A nanobody against an Aneurinibacillus protein

The target is a cytosolic protein from Aneurinibacillus, or possibly one domain of it.

Target sequence: MAQHGDWTFLYDNKEETTTRYVSFIGEEARHDIAIIQTQNFYGKSLVLNILTHRMAILGQKDLDEPGYLEEAFNMTEGEANELREFLRLSI

Starting nanobody: QVQLVESGGGLVQPGGSLRLSCAASGFTFSSGRMNWYRQVPGQGLEWVTSISTRDKKYYADSVKGRFTVSRDNPKSTVSLQMNSLKPEDTGVYYCMAKDVFWPGLDHWGQGTQVTVSS

The predicted pose of the binder on its target:
């Protein structure tokens, strides 16, 4: 049994990941994101908006779910469509 | 742990109505974005409707005006009222809770059969 100070862990996992940091300017918004490829989400990627600190765990099916990116990232439909198109090619 | 159990399916005539229910447990229901999908014979899995944690509702074009999604957070249920049913609505309807538990897995019920036939 491993001990880590005074904490009791429900889980404590480590993973080496590839993280892509990208900033791009679309017609609707500037997008500053980190994309973390990981095995912890069953083939989905963790996508973080660096400026707003909002994040979501996304696979290709999630990109197609109407309204999801807008709500997860607090974006307009136009802004979300730009991000969606980029992420289809990136995750 | 996370469980979603659909009910309310059955056989109905064209033009009829059914109300599906999805009972959820094993997570903080008010924090879950909820979805209905259907498996139509001869086709793949089709998104039908979503309801956000803030009660915003989204519908596939094929069901707009006929289907209404709702959630009851105190009872941990999501419901789908299906009116003006068509034979094309026949399929197995699945409830899905989006990414409500680490490590971020979508959770699916086992489905309930809806058959629209004369």
């Amino acid at each position: 049994m491993a001990q880590h100070g005074d904490w009791t862990f429900l889980y404590d996992n480590k993973e080496e990941t590839t993280t892509r940091y990208v900033s791009f300017i679309g017609e609707e918004a500037r997008h500053d994101i980190a994309i973390i490829q990981t095995q912890n989400f069953y083939g989905k990627s963790l996508v973080l908006n660096i400026l707003t600190h909002r994040m979501a765990i996304l696979g290709q099916k999630d990109l197609d779910e109407p309204g999801y990116l807008e709500e997860a990232f607090n974006m307009t439909e136009g802004e979300a469509n730009e991000l969606r198109e980029f992420l289809r090619l990136s995750i | 742990q996370v469980q979603l159990v659909e009910s309310g399916g059955g056989l109905v005539q064209p033009g009829g109505s059914l109300r599906l229910s999805c009972a959820a447990s094993g997570f903080t229901f008010s924090s879950g974005r909820m979805n209905w999908y259907r498996q139509v014979p001869g086709q793949g899995l089709e998104w039908v409707t979503s309801i956000s944690t803030r009660d915003k509702k989204y519908y596939a074009d094929s069901v707009k005006g006929r289907f209404t999604v709702s959630r009851d957070n105190p009872k941990s249920t999501v419901s789908l009222q299906m009116n003006s049913l068509k034979p094309e609505d026949t399929g197995v309807y699945y409830c899905m809770a989006k990414d409500v538990f680490w490590p971020g897995l979508d959770h699916w019920g086992q489905g309930t059969q809806v058959t629209v036939s004369s």

The site takes in target loop residues F41, Y42, K44, E65, P66 and G67, strand residues M55 and I57, and helical residues K61, D62, Y68, E71 and A72. Every structure and binding effect described here is predicted, and none is measured.

Nanobody residues are numbered sequentially along the chain, not by an antibody scheme. Swaps are always in the binder, and each mutant is built on and compared with the reference, the best design so far. At first this is the starting nanobody.

The predicted effect of R33P/D106Y on binding is detrimental. In the reference, R33 of CDR1 forms salt bridges with target E65 and E71, hydrogen-bonds to the backbone of P66 and rests against Y68. D106 of CDR3 pairs with target K44, close to the like-charged D62. The mutant gives up both charges and has no reliable placement on the target. Either swap could be responsible.

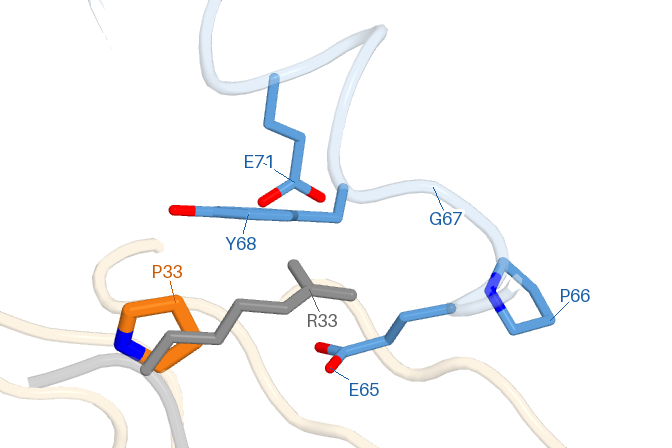
R33P laid onto the reference pose near target E65, P66, Y68 and E71, with the old side chain gray, the new one orange and target residues blue. In every panel, a dashed line is a polar contact in that particular model; the text counts only contacts that most of the models share.

Taken together, L105R/D106S appears to disfavor binding in the model. L105 of CDR3 normally lies against target Y42, and the mutant finds no dependable pose. Trading a leucine and an acid for arginine and serine may make this stretch too positive to sit near target K44.

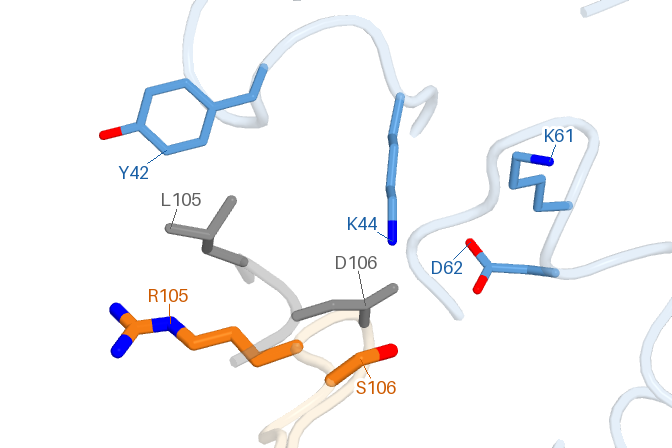
L105R/D106S with target Y42, K44, K61 and D62.

The S52R/W102Y/P103M mutant roughly keeps its predicted affinity. In CDR2, S52 only grazes target E71, whereas arginine makes a salt bridge with it. In CDR3, W102 contacts target Y11 and F41, and the tyrosine moves to Y42. M103 keeps the proline's contact with F41 and adds I57. Elsewhere, binder Y37 and W108 pick up target E65 and K61, respectively, while R33 loses its hydrogen bond to P66. Gains and losses seem to cancel, and the reference stays.

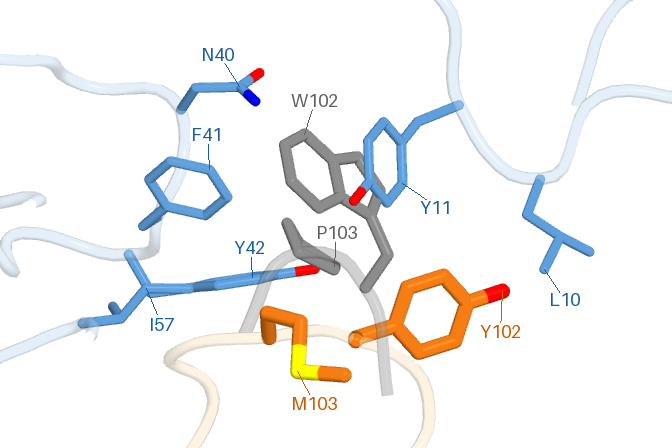
W102Y/P103M with target Y11, F41, Y42 and I57.

In the modelled complex, the D106T mutant binds less favorably than the reference. Threonine cannot replace the aspartate's salt bridge to target K44, and the pose becomes uncertain. As a lone swap, it suggests that the acid is worth having despite the nearby target D62.

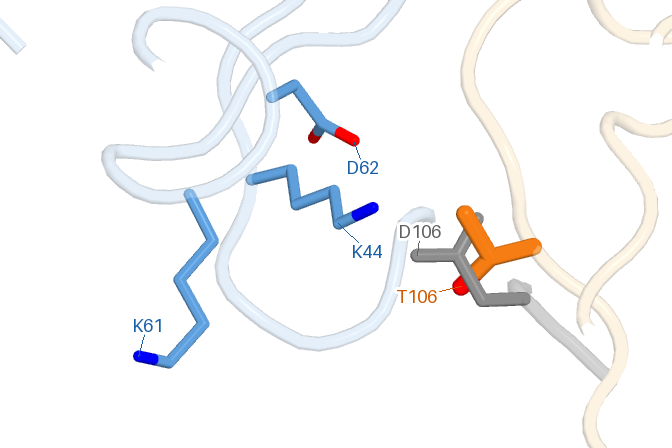
D106T with target K44, K61 and D62.

The R33P/S52T/D106S mutant shows reduced predicted binding. It has no trustworthy pose, and again lacks the charges that pair with target E65, E71 and K44. Whatever the small change at binder position 52 does is hidden by those losses.

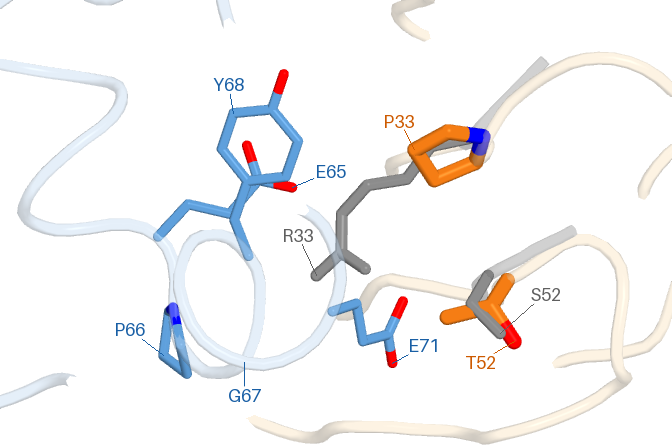
R33P/S52T laid onto the reference pose near target E65, P66, Y68 and E71.

With D99K/P103K/D106N, computed binding comes out weaker than for the reference. Binder D99 only brushes target Y68, P103 lies on F41, and D106 holds K44. The mutant cannot be placed with confidence. CDR3 loses acids and gains lysines, one at a position facing an aromatic ring, so there are several possible causes.

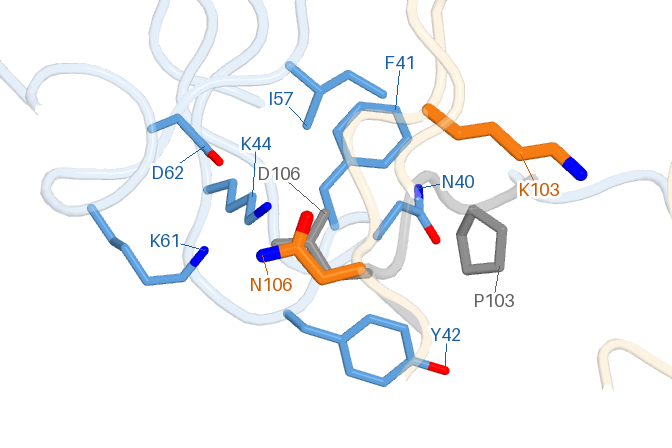
P103K/D106N laid onto the reference pose near target F41, Y42, K44 and D62.

The predicted effect of K98T is unfavorable. K98 of CDR3 bridges to target D62 and E65 and lies along E65 and Y68. Threonine is short and neutral, and no convincing pose remains. The long positive side chain probably earns more from the acids than it pays for being near target K44.

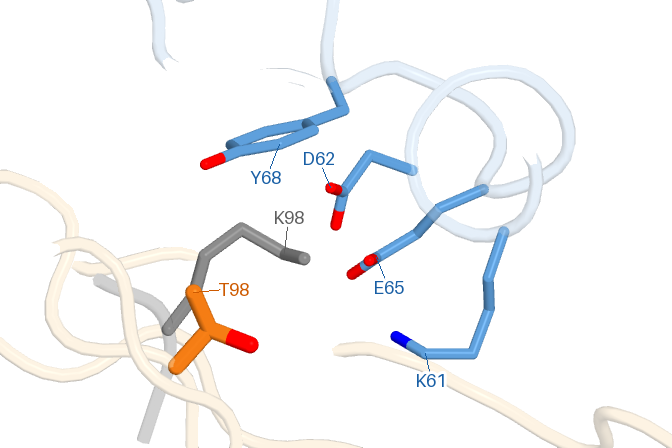
K98T with target D62, E65 and Y68.

As a pair, Y58F/K98D appears to weaken modelled binding. Y58 of CDR2 covers target P66, G67 and E71, and phenylalanine lacks the hydroxyl that bonds to E71. Aspartate at 98 would face the acids D62 and E65. The pose is again unreliable. Charge reversal is a likely cause, so little can be concluded about the hydroxyl.

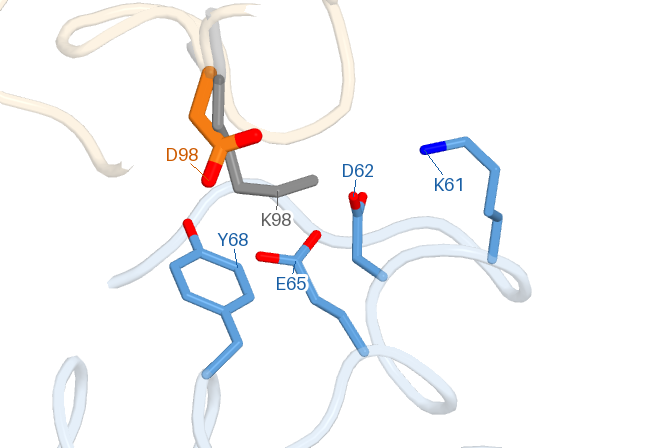
K98D laid onto the reference pose near target D62, E65 and Y68.

The S50F/S52G/K56R mutant loses predicted affinity. These CDR2 positions make only marginal contact in the reference, S50 with target E65, and S52 and K56 with E71. The mutant has no well-defined placement. A phenyl ring might crowd E65, or glycine might loosen the loop, but the contacts do not settle it.

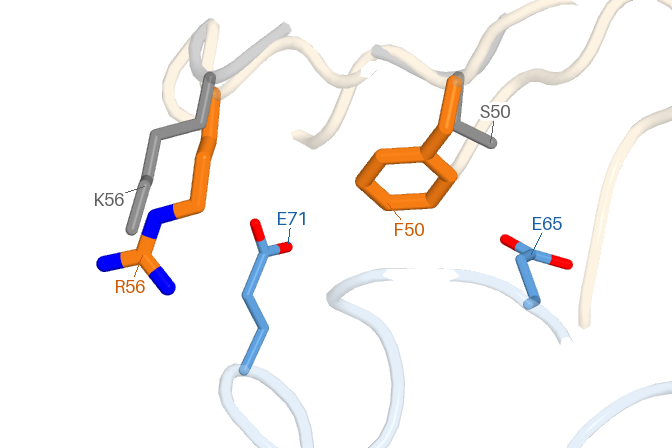
S50F/K56R laid onto the reference pose near target E65 and E71.

In the model, the D99R mutant binds about as favorably as the reference. The aspartate hardly reaches target Y68, and the arginine has no lasting contact. Binder T53 and V100 engage target E71, while W102 stops packing against Y11. Position 99 seems indifferent to charge, and the swap is not kept.

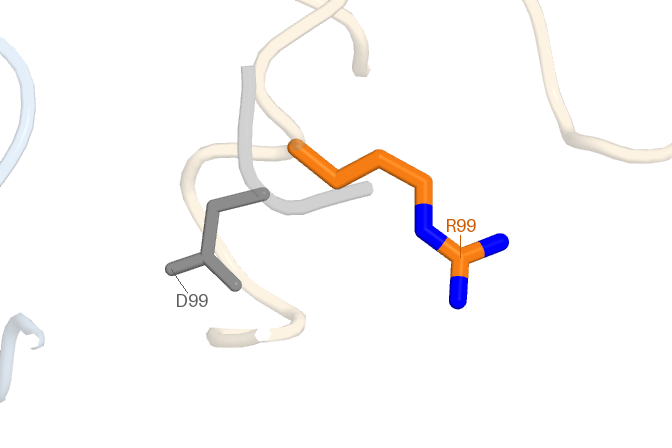
D99R with the old binder laid onto the new pose and no target residue close enough to draw.

The D55S/W102L/D106Q mutant shows essentially unchanged predicted binding. Position 55 in CDR2 stays clear of the target, L102 gives up the tryptophan's contacts with target Y11 and F41, and Q106 only skims K44 and D62. The pose shifts: binder P103 and L105 leave F41 and Y42, while R33 and T53 gain contact with E71. The salt bridge at 106 is therefore not indispensable, perhaps because this shift compensates. The reference stays.

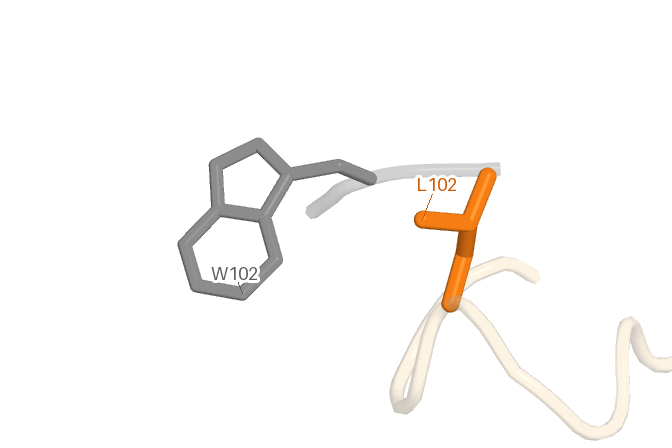
W102L with the old binder laid onto the new pose and no target residue close enough to draw.

With V100M, computed binding comes out stronger than for the reference. The CDR3 valine has no steady contact, but methionine settles against target Y68, E71 and A72. Its longer, flexible, nonpolar side chain plausibly reaches a helical surface that valine cannot cover. Binder T53 also gains hydrogen bonds to E71, while W102 and P103 lose their packing on Y11 and F41. V100M becomes the reference.

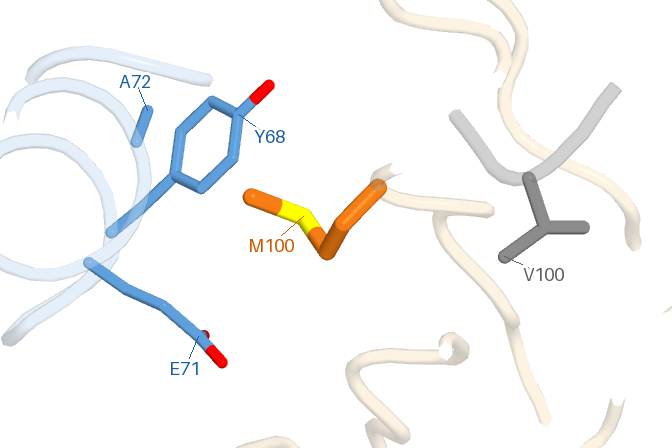
V100M with target Y68, E71 and A72, the old binder laid onto the new pose.

The predicted effect of S52A/K98R/D106E is favorable. A52, like the serine, only just meets target E71. R98 keeps the salt bridges to D62 and E65 and the contact with Y68, and now also packs against those acids. E106 keeps the pairing with K44 and remains near D62. Both charges are preserved on longer side chains, which may fit better, though no swap can be credited alone. All three join V100M in the reference.

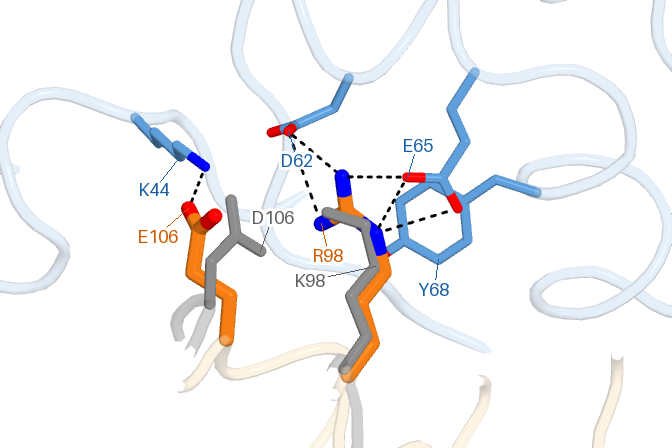
K98R/D106E with target K44, D62, E65 and Y68.

Taken on its own, A52H appears to disfavor predicted binding strongly. Alanine sits at the edge of target E71, and with histidine no credible pose is found. Size alone is a poor explanation, since arginine was tolerated here in an earlier combination. A rigid ring close to the backbone may be harder to accommodate than a flexible chain.

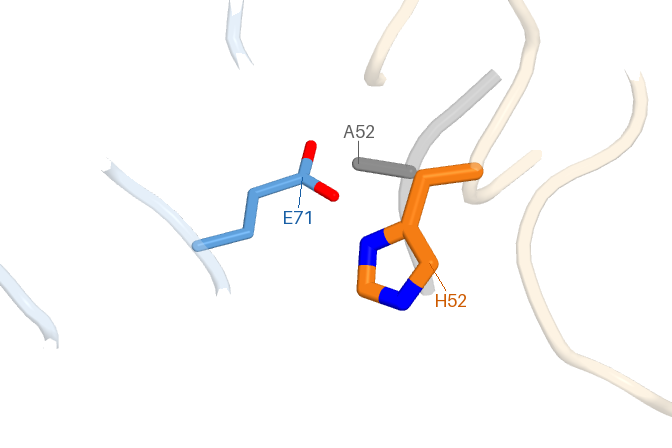
A52H with target E71.

The R33W mutant loses a great deal of predicted affinity. In this reference, R33 bridges target E65 and E71, hydrogen-bonds to the backbone of P66 and G67, and packs against G67, Y68 and E71. Tryptophan offers bulk without the charge or the same range of hydrogen bonds, and the pose becomes unreliable. Along with the proline mutants, this points to arginine as an anchor.

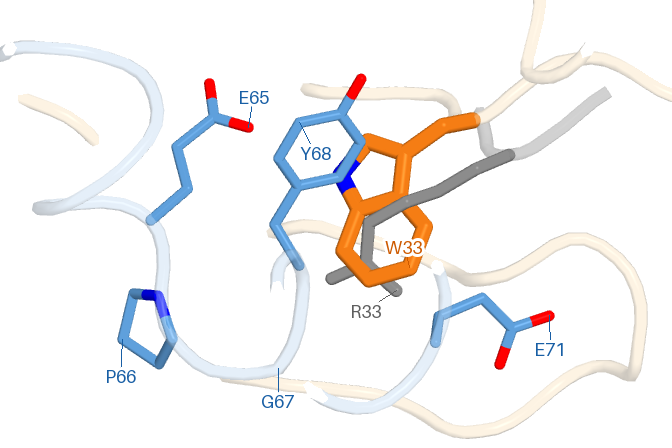
R33W with target E65, P66, G67, Y68 and E71.

In the modelled complex, the F101V/W102R mutant binds far more favorably than the reference. Neither CDR3 position has steady target contact before or after, so direct contacts do not explain the gain. Nearby, binder R98 adds a hydrogen bond to target Y68 and no longer sits close to K44, and L105 gains contact with Y42. Replacing these aromatics may let the loop seat its other residues better. Both swaps enter the reference.

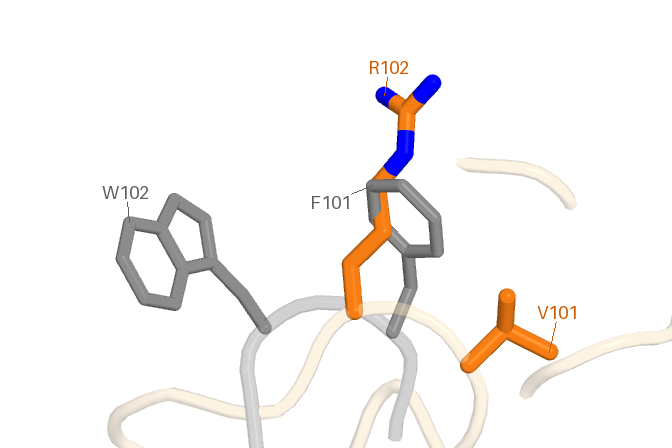
F101V/W102R with no target residue close enough to draw.

The L105K mutant shows reduced predicted binding. Leucine now lies across target F41, Y42 and I57, and lysine retains only Y42. Binder R98 also loses its hydrogen bond to Y68 and is again close to K44. A charged tip seems ill suited to this hydrophobic patch, consistent with the earlier L105R/D106S result. Leucine stays.

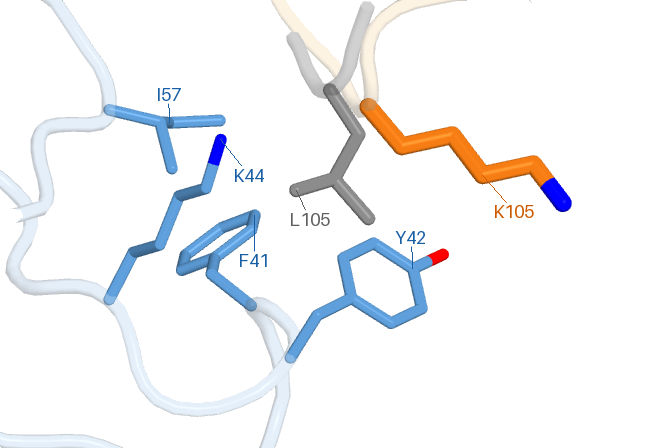
L105K with target F41, Y42, K44 and I57.

The best design overall carries S52A/K98R/V100M/F101V/W102R/D106E. It is predicted to bind far better than the starting nanobody, with a confidently modelled interface.

Final nanobody: QVQLVESGGGLVQPGGSLRLSCAASGFTFSSGRMNWYRQVPGQGLEWVTSIATRDKKYYADSVKGRFTVSRDNPKSTVSLQMNSLKPEDTGVYYCMARDMVRPGLEHWGQGTQVTVSS

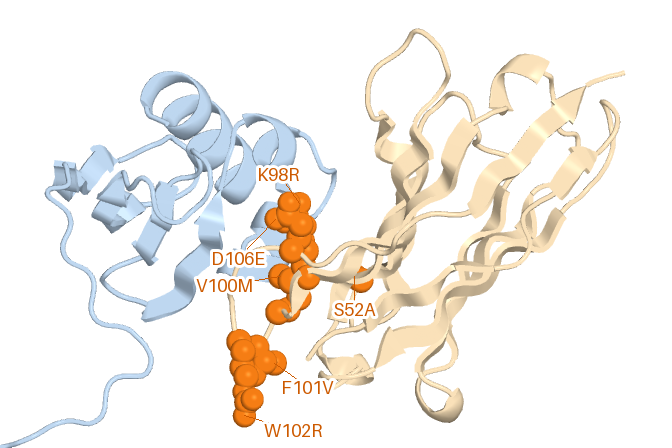
The final complex, with the target pale blue, the binder pale orange and side chains that differ from the start shown as orange spheres.

Against this target, the predictions favor a binder that meets the acids D62, E65 and E71 with long positive side chains, here arginines at binder positions 33 and 98. They favor an acid at 106 opposite target K44, methionine at 100 against Y68, E71 and A72, and leucine at 105 over F41, Y42 and I57. Supporting contacts come from binder W47 and Y58 on the target's P66 region, Y37 on E65, T53 on E71 and P103 on M55, though none is tested alone. Valine and arginine at 101 and 102 are favored as a pair, apparently indirectly.

The predictions argue against replacing R33, removing or reversing the charge at 98, putting histidine at 52 or placing a positive charge at 105. Losing the acid at 106 is also usually disfavored, the exception being a glutamine-containing mutant with a shifted pose.